# Designing a minibinder for a COQ10 START domain protein

The target was the coenzyme Q-binding protein COQ10 START domain-containing protein from a Gammaproteobacteria bacterium.

Target sequence: MLAIIERIIEVETSAEKLYEVVSDIDSYPSFLTWCESSKILSKEGHLVTASLTINILGFKSTITTLNKLYRPKKIEISLQEGPFKSFKGTWNFEVITSEKTCVRYTMEYQIANPITDFMLKQNLSPFIDQFVGDFTKNFKER

Starting binder sequence: MSKKEAYAEAYSDGSPEGLSELQVILGALAFQVKNGPEEERKKYEELLKDFQEVFEEVKKKLQ

In silico complex, binder last:
Amino acid sequence: MLAIIERIIEVETSAEKLYEVVSDIDSYPSFLTWCESSKILSKEGHLVTASLTINILGFKSTITTLNKLYRPKKIEISLQEGPFKSFKGTWNFEVITSEKTCVRYTMEYQIANPITDFMLKQNLSPFIDQFVGDFTKNFKER
Amino acid sequence: MSKKEAYAEAYSDGSPEGLSELQVILGALAFQVKNGPEEERKKYEELLKDFQEVFEEVKKKLQ
């Protein structure tokens, strides 16, 4: 069964600025405490493949993301491999004014194993809250 | 059978996805320990320890 997590935040900056912050994957380790390292593996048009190493209290994992970039209003993220039966993350930057943007992050996923599904439904939302906050609260400092 | 043994059995079907699923669970629980509510920290520390043991048991079974 498809699980959906969605966060909607109004941010006092332009859609272009937010898009630039979220799409700058090489900068992730400098401001995301959960991201130990990042590496761009390839760029082909609007498609960027990247490797991220996540480290939380010594629990490490490395993921490979495919990022479809639609400047300045959307970034779609899928995982090349991993435990998800399906995964899609989407950033939407909807213009309210030239200095105010409605940011919508949607994460859709399926997990086949019911134990894993239950554990993520119980524990993933706080990480997603911080994930969205890390990109939207630090834009003025960049 | 203990709860941990039942969990290890559920992830031990010979598929590499089992360890990857456990790694995601460990990361989410580690996040809760580091950044979650202080009054729930002991609960998450215990869950993290339990799933770490499950991870090691599954890893041993898949060798």

All structures and effects on binding were computed, and none was measured by experiment.

## Helix 2 and the target's P83 loop

In round 1, swapping in V24F gave a weaker predicted binder than the starting design, which remained the running best. V24, in the binder's second helix, had packed against the target's P83 and L120. The larger ring kept P83 but left L120 for S61, I63 and G82, while the binder's S20, E21 and V33 each lost packing. In this setting, the ring seemed to disturb the surrounding fit.

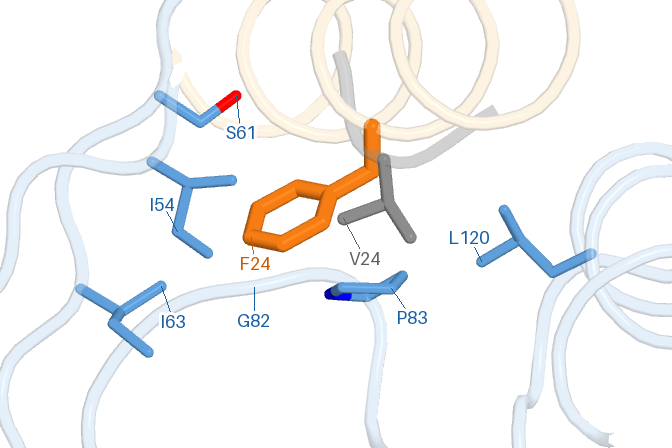
V24F with the target's I54, S61, I63, G82, P83 and L120, showing the old side chain in gray, the new in orange and target residues in blue. Dashes in these pictures mark polar contacts in a single prediction; the discussion ignores those that don't recur across predictions.

In round 2, E17Q with L47Q was an improvement in predicted binding, and both changes were carried forward. Neither original residue had touched the target steadily. Q17, in helix 2, hydrogen-bonded to the backbone of the target's P83, while Q47, in helix 3, grazed its M119. An amide can donate a hydrogen bond where a carboxylate cannot, which may explain the gain, though neither change was tested alone.

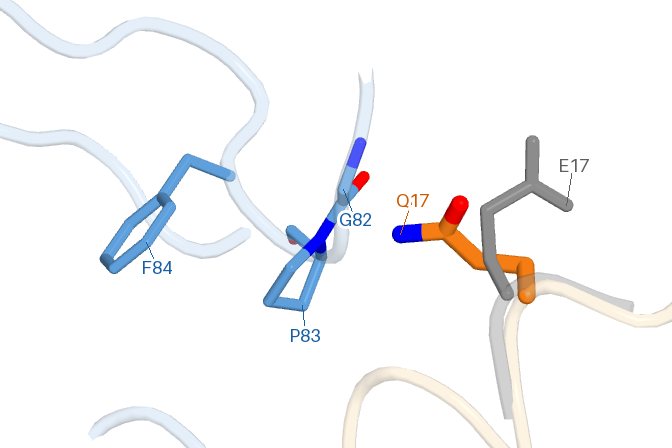
E17Q beside the target's G82, P83 and F84.

## Contacts around the target's M119, N123 and F59

Round 3 combined Q32N and Q52I; predicted binding was roughly preserved, and the running best stood. The shorter N32 kept the hydrogen bond to the target's N123, added one to its backbone and shifted its packing to P126. In helix 3, I52 only brushed the target's F59, against which Q52 had rested. Gains and losses may have balanced.

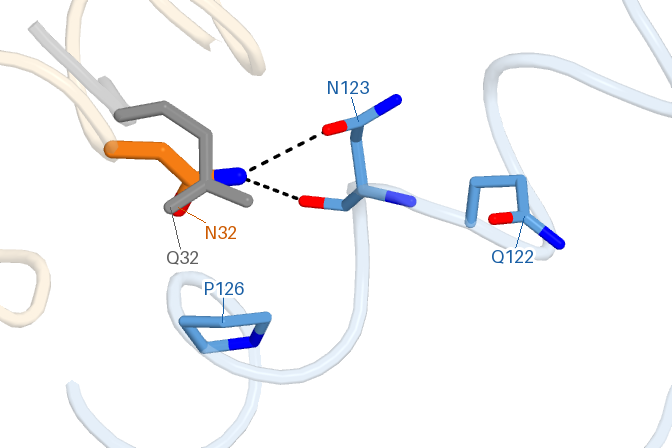
Q32N with the target's Q122, N123 and P126.

Round 4 paired L29S with Q52W. Predicted engagement with the target faded sharply, and the pair was dropped. L29, in helix 2, had lain against the target's M119, but serine merely grazed N123, and W52 scarcely met the target's F59. Losing a nonpolar partner for methionine was a plausible cost, which Q47's new packing on that residue did not offset.

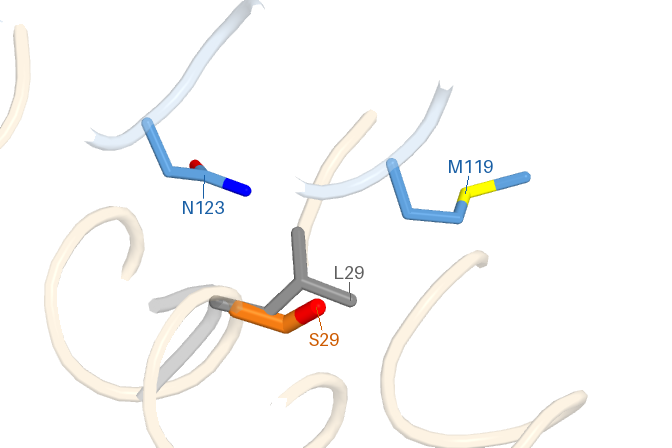
L29S with the target's M119 and N123.

In round 5, introducing Y11L, I25F, Q32Y and K34L greatly decreased predicted affinity, and none was kept. The variant could not be placed reliably on the target. The changes replaced side chains that had hydrogen-bonded to the target's T116 and N123 (Y11 and Q32) or packed on its T116, M119 and L57 (I25 and K34), so no single cause could be identified.

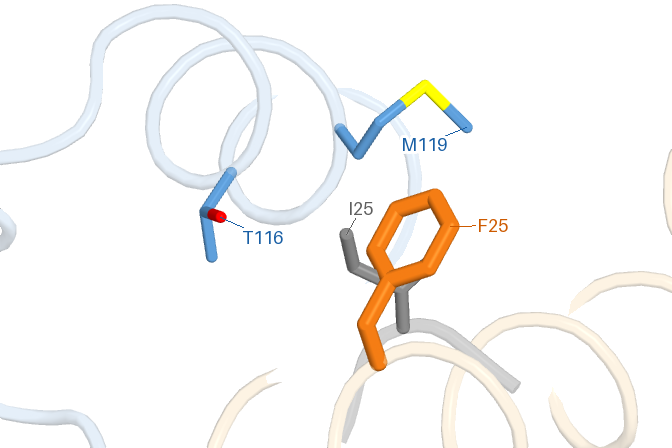
I25F with the target's T116 and M119, the variant laid onto the earlier design's pose.

The round 6 variant, carrying L29A, K34S, L48I and Q52K, showed much reduced predicted binding and was discarded. Its position on the target was also uncertain. L29 and K34 had covered the target's M119 and L57, and L48 and Q52 its F59. Shortening or reshaping all these side chains may have removed too much nonpolar contact.

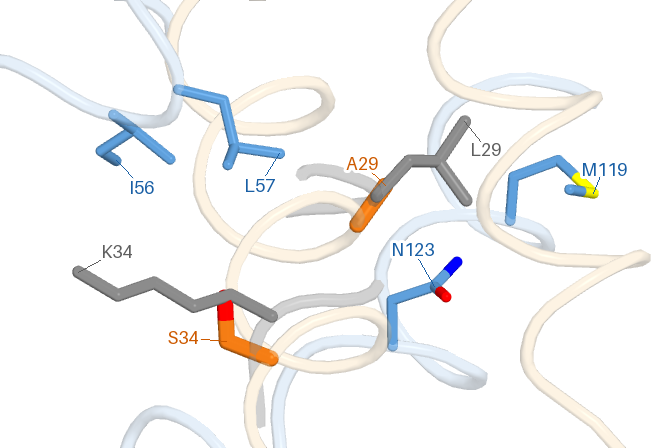
L29A and K34S with the target's I56, L57, M119 and N123.

## Packing along helices 1 and 2

In round 7, swapping in S20P, I25L, G27S and A30W produced a far weaker predicted binder, which was set aside. P20, L25 and S27 gained packing on the target's P83, L120 and I56, respectively. However, W30 lost alanine's contact with the target's F59, and the binder's Y11 and Q17 lost hydrogen bonds to the target backbone. Proline can distort a helix and tryptophan needs room, so either might have strained the fit.

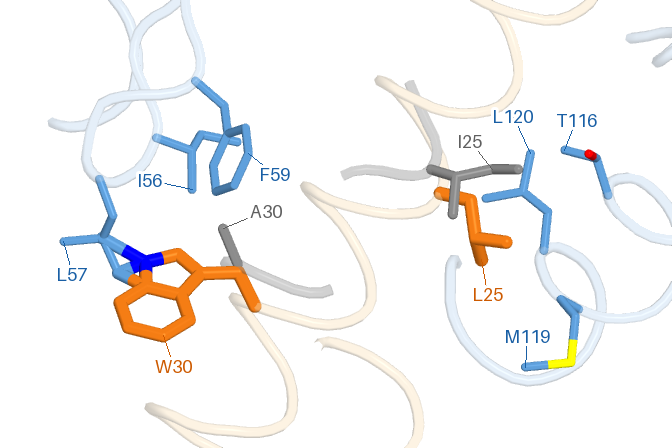
I25L and A30W with the target's I56, L57, F59, T116, M119 and L120.

In round 8, the set Y7F, Y11W, L26S and A30V was a large step backward in predicted binding and was not retained. F7 and S26 still met the target's I115 and F59. W11, in helix 1, lost tyrosine's contacts with the target's N113 and the T116 backbone. V30, like W30, lost the target's F59, and nearby binder residues lost contact with its I56 and L57, suggesting that position 30 had little spare room.

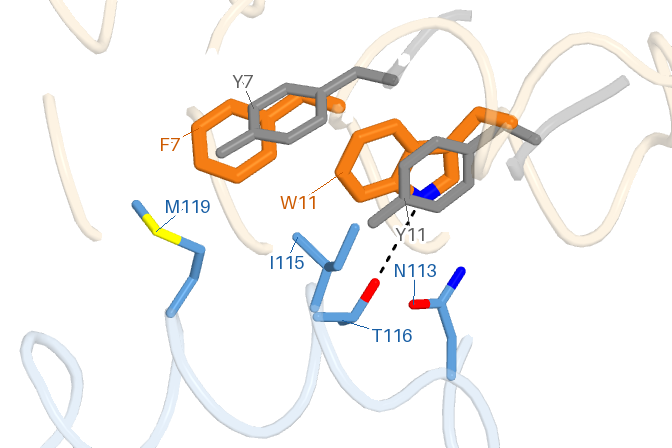
Y11W and Y7F with the target's N113, I115, T116 and M119.

Round 9 tested A28L alone; predicted binding was enhanced, and the variant became the running best. Alanine, midway along helix 2, had reached only the target's N123, whereas leucine also reached L120, L124 and F127. Filling this hydrophobic space apparently outweighed the packing lost between the binder's V24 and the target's L120, and around the target's I56.

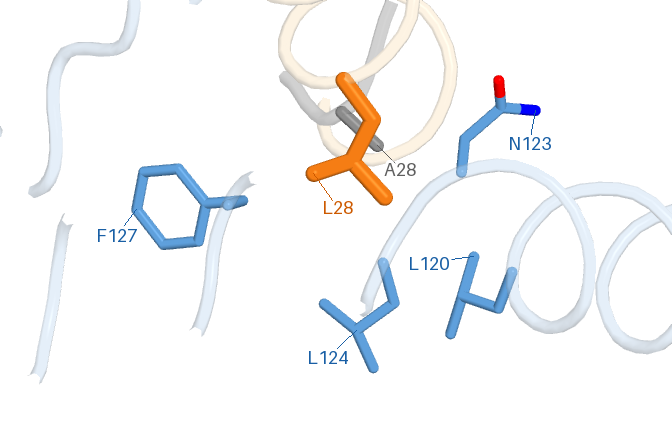
A28L with the target's L120, N123, L124 and F127.

Round 10 combined A10L, E21L, Y44V and L48R. Predicted engagement fell steeply, so the running best stood. L10 gained packing on the target's I115, but the binder's Y11 lost it. L21 still lay on the target's P83 and T116 but could not form glutamate's hydrogen bond to T116. In helix 3, V44 and R48 lost their hold on the target's N123 and F59. The damage may have been cumulative.

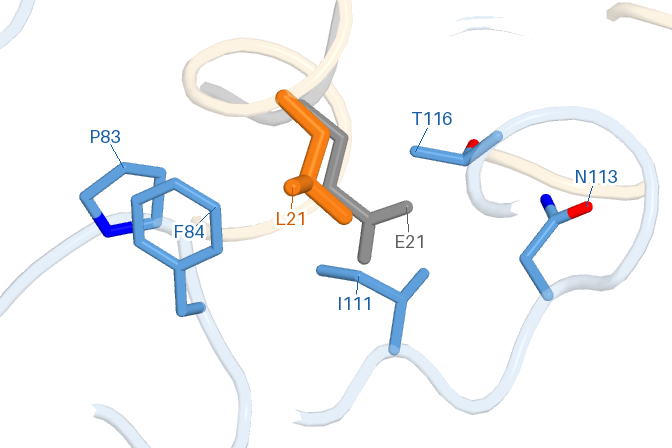
E21L with the target's P83, F84, I111, N113 and T116.

In round 11, introducing Y7I, V24F and G27F increased predicted affinity, and all were carried forward. I7 had less contact with the target's I115 than tyrosine had. F24 extended valine's contact with the target's P83 to I54, F84, L120 and L124. F27 packed on the target's W34, I54, N55, I56 and F127, where glycine had only skimmed the surface.

V24F alone had been unfavorable in round 1, when its ring lay elsewhere. The neighboring L28 and F27 may now have helped seat it among hydrophobic residues, although the individual contributions were not separated.

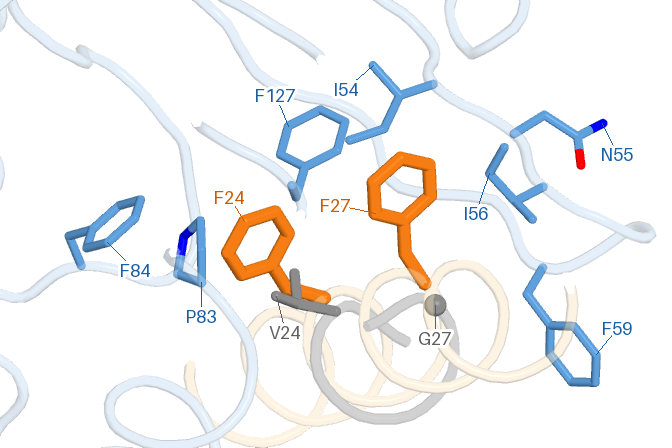
V24F and G27F with the target's I54, N55, I56, F59, P83, F84 and F127.

## Facing the target's T116, M119 and I56

The round 12 variant, Y11W, showed reduced predicted binding and was dropped. Tryptophan preserved the packing on the target's N113 and I115 and a hydrogen bond to T116, but lost the bond to the T116 backbone, as in round 8. Tyrosine's hydroxyl can both donate and accept hydrogen bonds, while the indole NH only donates, which probably made tyrosine the better match.

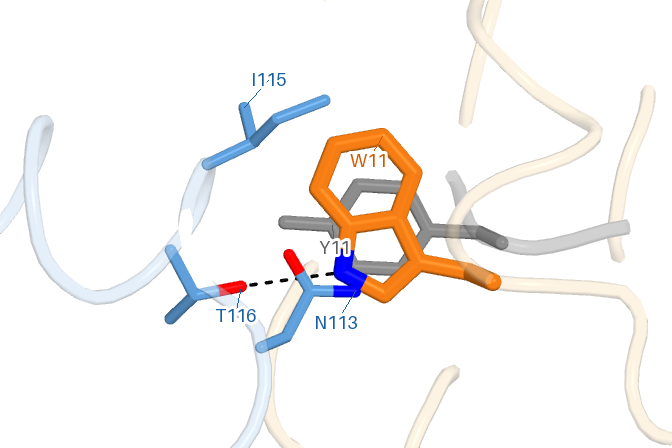
Y11W with the target's N113, I115 and T116.

In round 13, swapping in L29V gave a weaker predicted binder, so leucine stayed. Valine lost the target's M119 and only brushed N123, as serine had, and the binder's Y11 and E21 each lost a hydrogen bond to the target's T116. Hydrophobicity alone seemed insufficient here without leucine's reach.

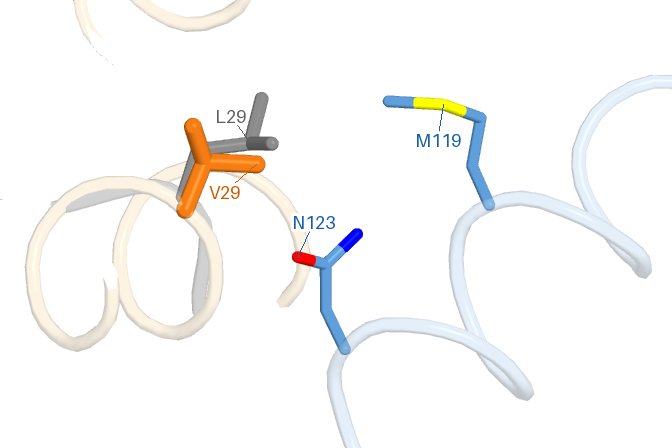
L29V with the target's M119 and N123.

In round 14, S2T with A30G was neither a clear gain nor a clear loss in predicted binding, and neither was adopted. Position 2, in a loop, made no lasting target contact with either residue. Glycine loosened the contacts that A30 had made with the target's I56, L57 and F59.

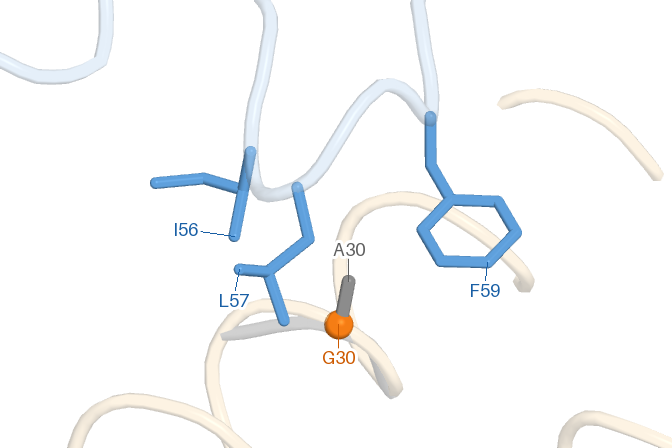
A30G with the target's I56, L57 and F59.

Round 15 tested A30G alone; predicted binding was again about the same, and alanine stayed. The same contacts loosened, so S2T had apparently not been masking a cost. Alanine's methyl group seemed to contribute little despite touching the target.

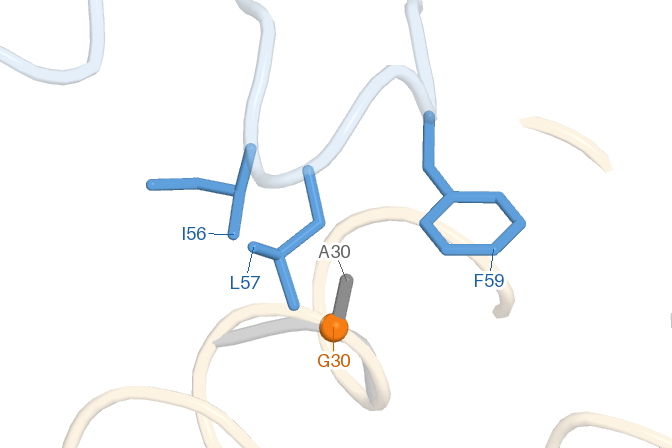
A30G on its own, beside the target's I56, L57 and F59.

## Helix 1 and the length of helix 2

Round 16 combined A8R, A10G, S20L and V33I. Predicted engagement intensified, and the variant became the running best. R8 made no steady target contact, and G10 kept a backbone hydrogen bond to the target's N113 while losing packing on I115. L20 and I33, like their predecessors, only grazed the target's G82, P83 and L57. These contacts did not explain the gain.

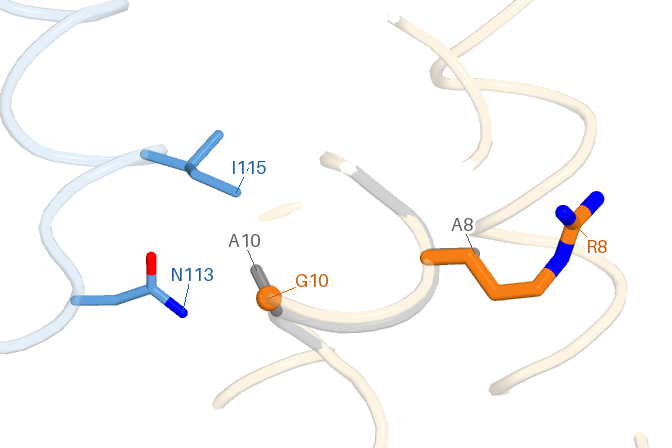
A10G and A8R with the target's N113 and I115.

In round 17, introducing L20E and L28K decreased predicted affinity, and both were rejected. E20 hydrogen-bonded to the backbone of the target's G82 but sat near the like-charged E81. K28 bonded to the backbone of the target's M119 and Q122 but lost packing on N123 and L124, while the binder's F24 lost the target's F84 and L124. Charge repulsion and a disrupted hydrophobic cluster may have outweighed the new hydrogen bonds.

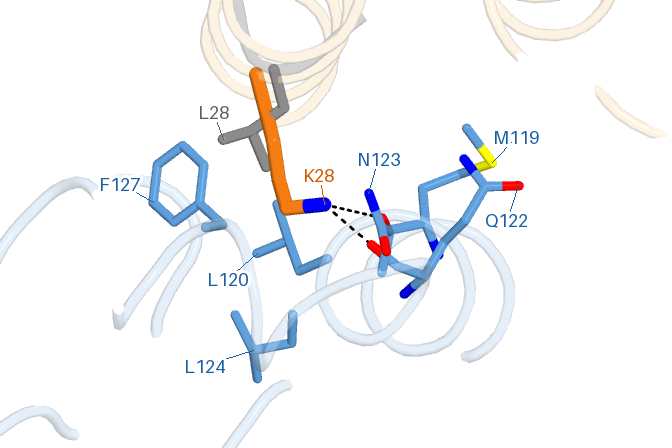
L28K with the target's M119, L120, Q122, N123, L124 and F127.

## What the target wants from a binder

The best design came from round 16, with a confidently modelled interface and far better predicted binding than the start. It carried Y7I, A8R, A10G, E17Q, S20L, V24F, G27F, A28L, V33I and L47Q.

Final binder sequence: MSKKEAIREGYSDGSPQGLLELQFILFLLAFQIKNGPEEERKKYEEQLKDFQEVFEEVKKKLQ

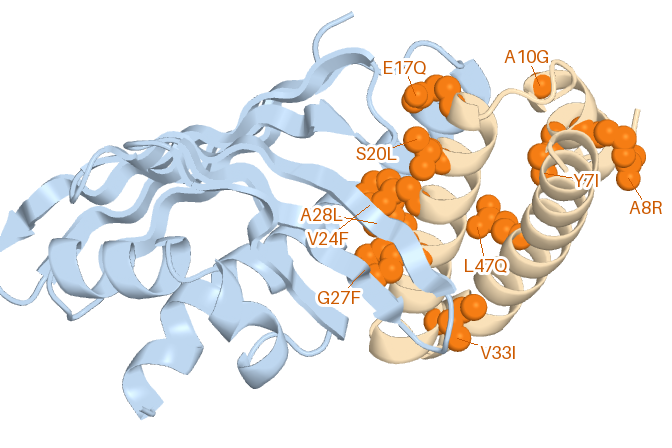
The final complex, with the target in pale blue, the binder in pale orange and side chains that differ from the start as orange spheres.

The predictions favored a hydrophobic face on helix 2. The binder's F24 and F27, together with L28, covered the target's I54, I56, F84, L120, L124 and F127, and F31 extended that face to the target's P126. Position 29 favored leucine, long enough to reach the target's M119, and position 30 tolerated alanine or glycine. The binder's I25 and F51 also covered the target's M119, while L26, L48 and Q52 covered its F59.

Around this core, the predictions favored tyrosine at binder position 11, bonded to the target's T116. The best design also kept E21 against T116 and amides at positions 17 and 32 against the target's P83 backbone and N123. Shortening L29 or replacing Y11 with tryptophan was unfavorable. On the weaker evidence of combined changes, the predictions also argued against bulk at position 30, a charge at position 28 and an acidic side chain near the target's E81.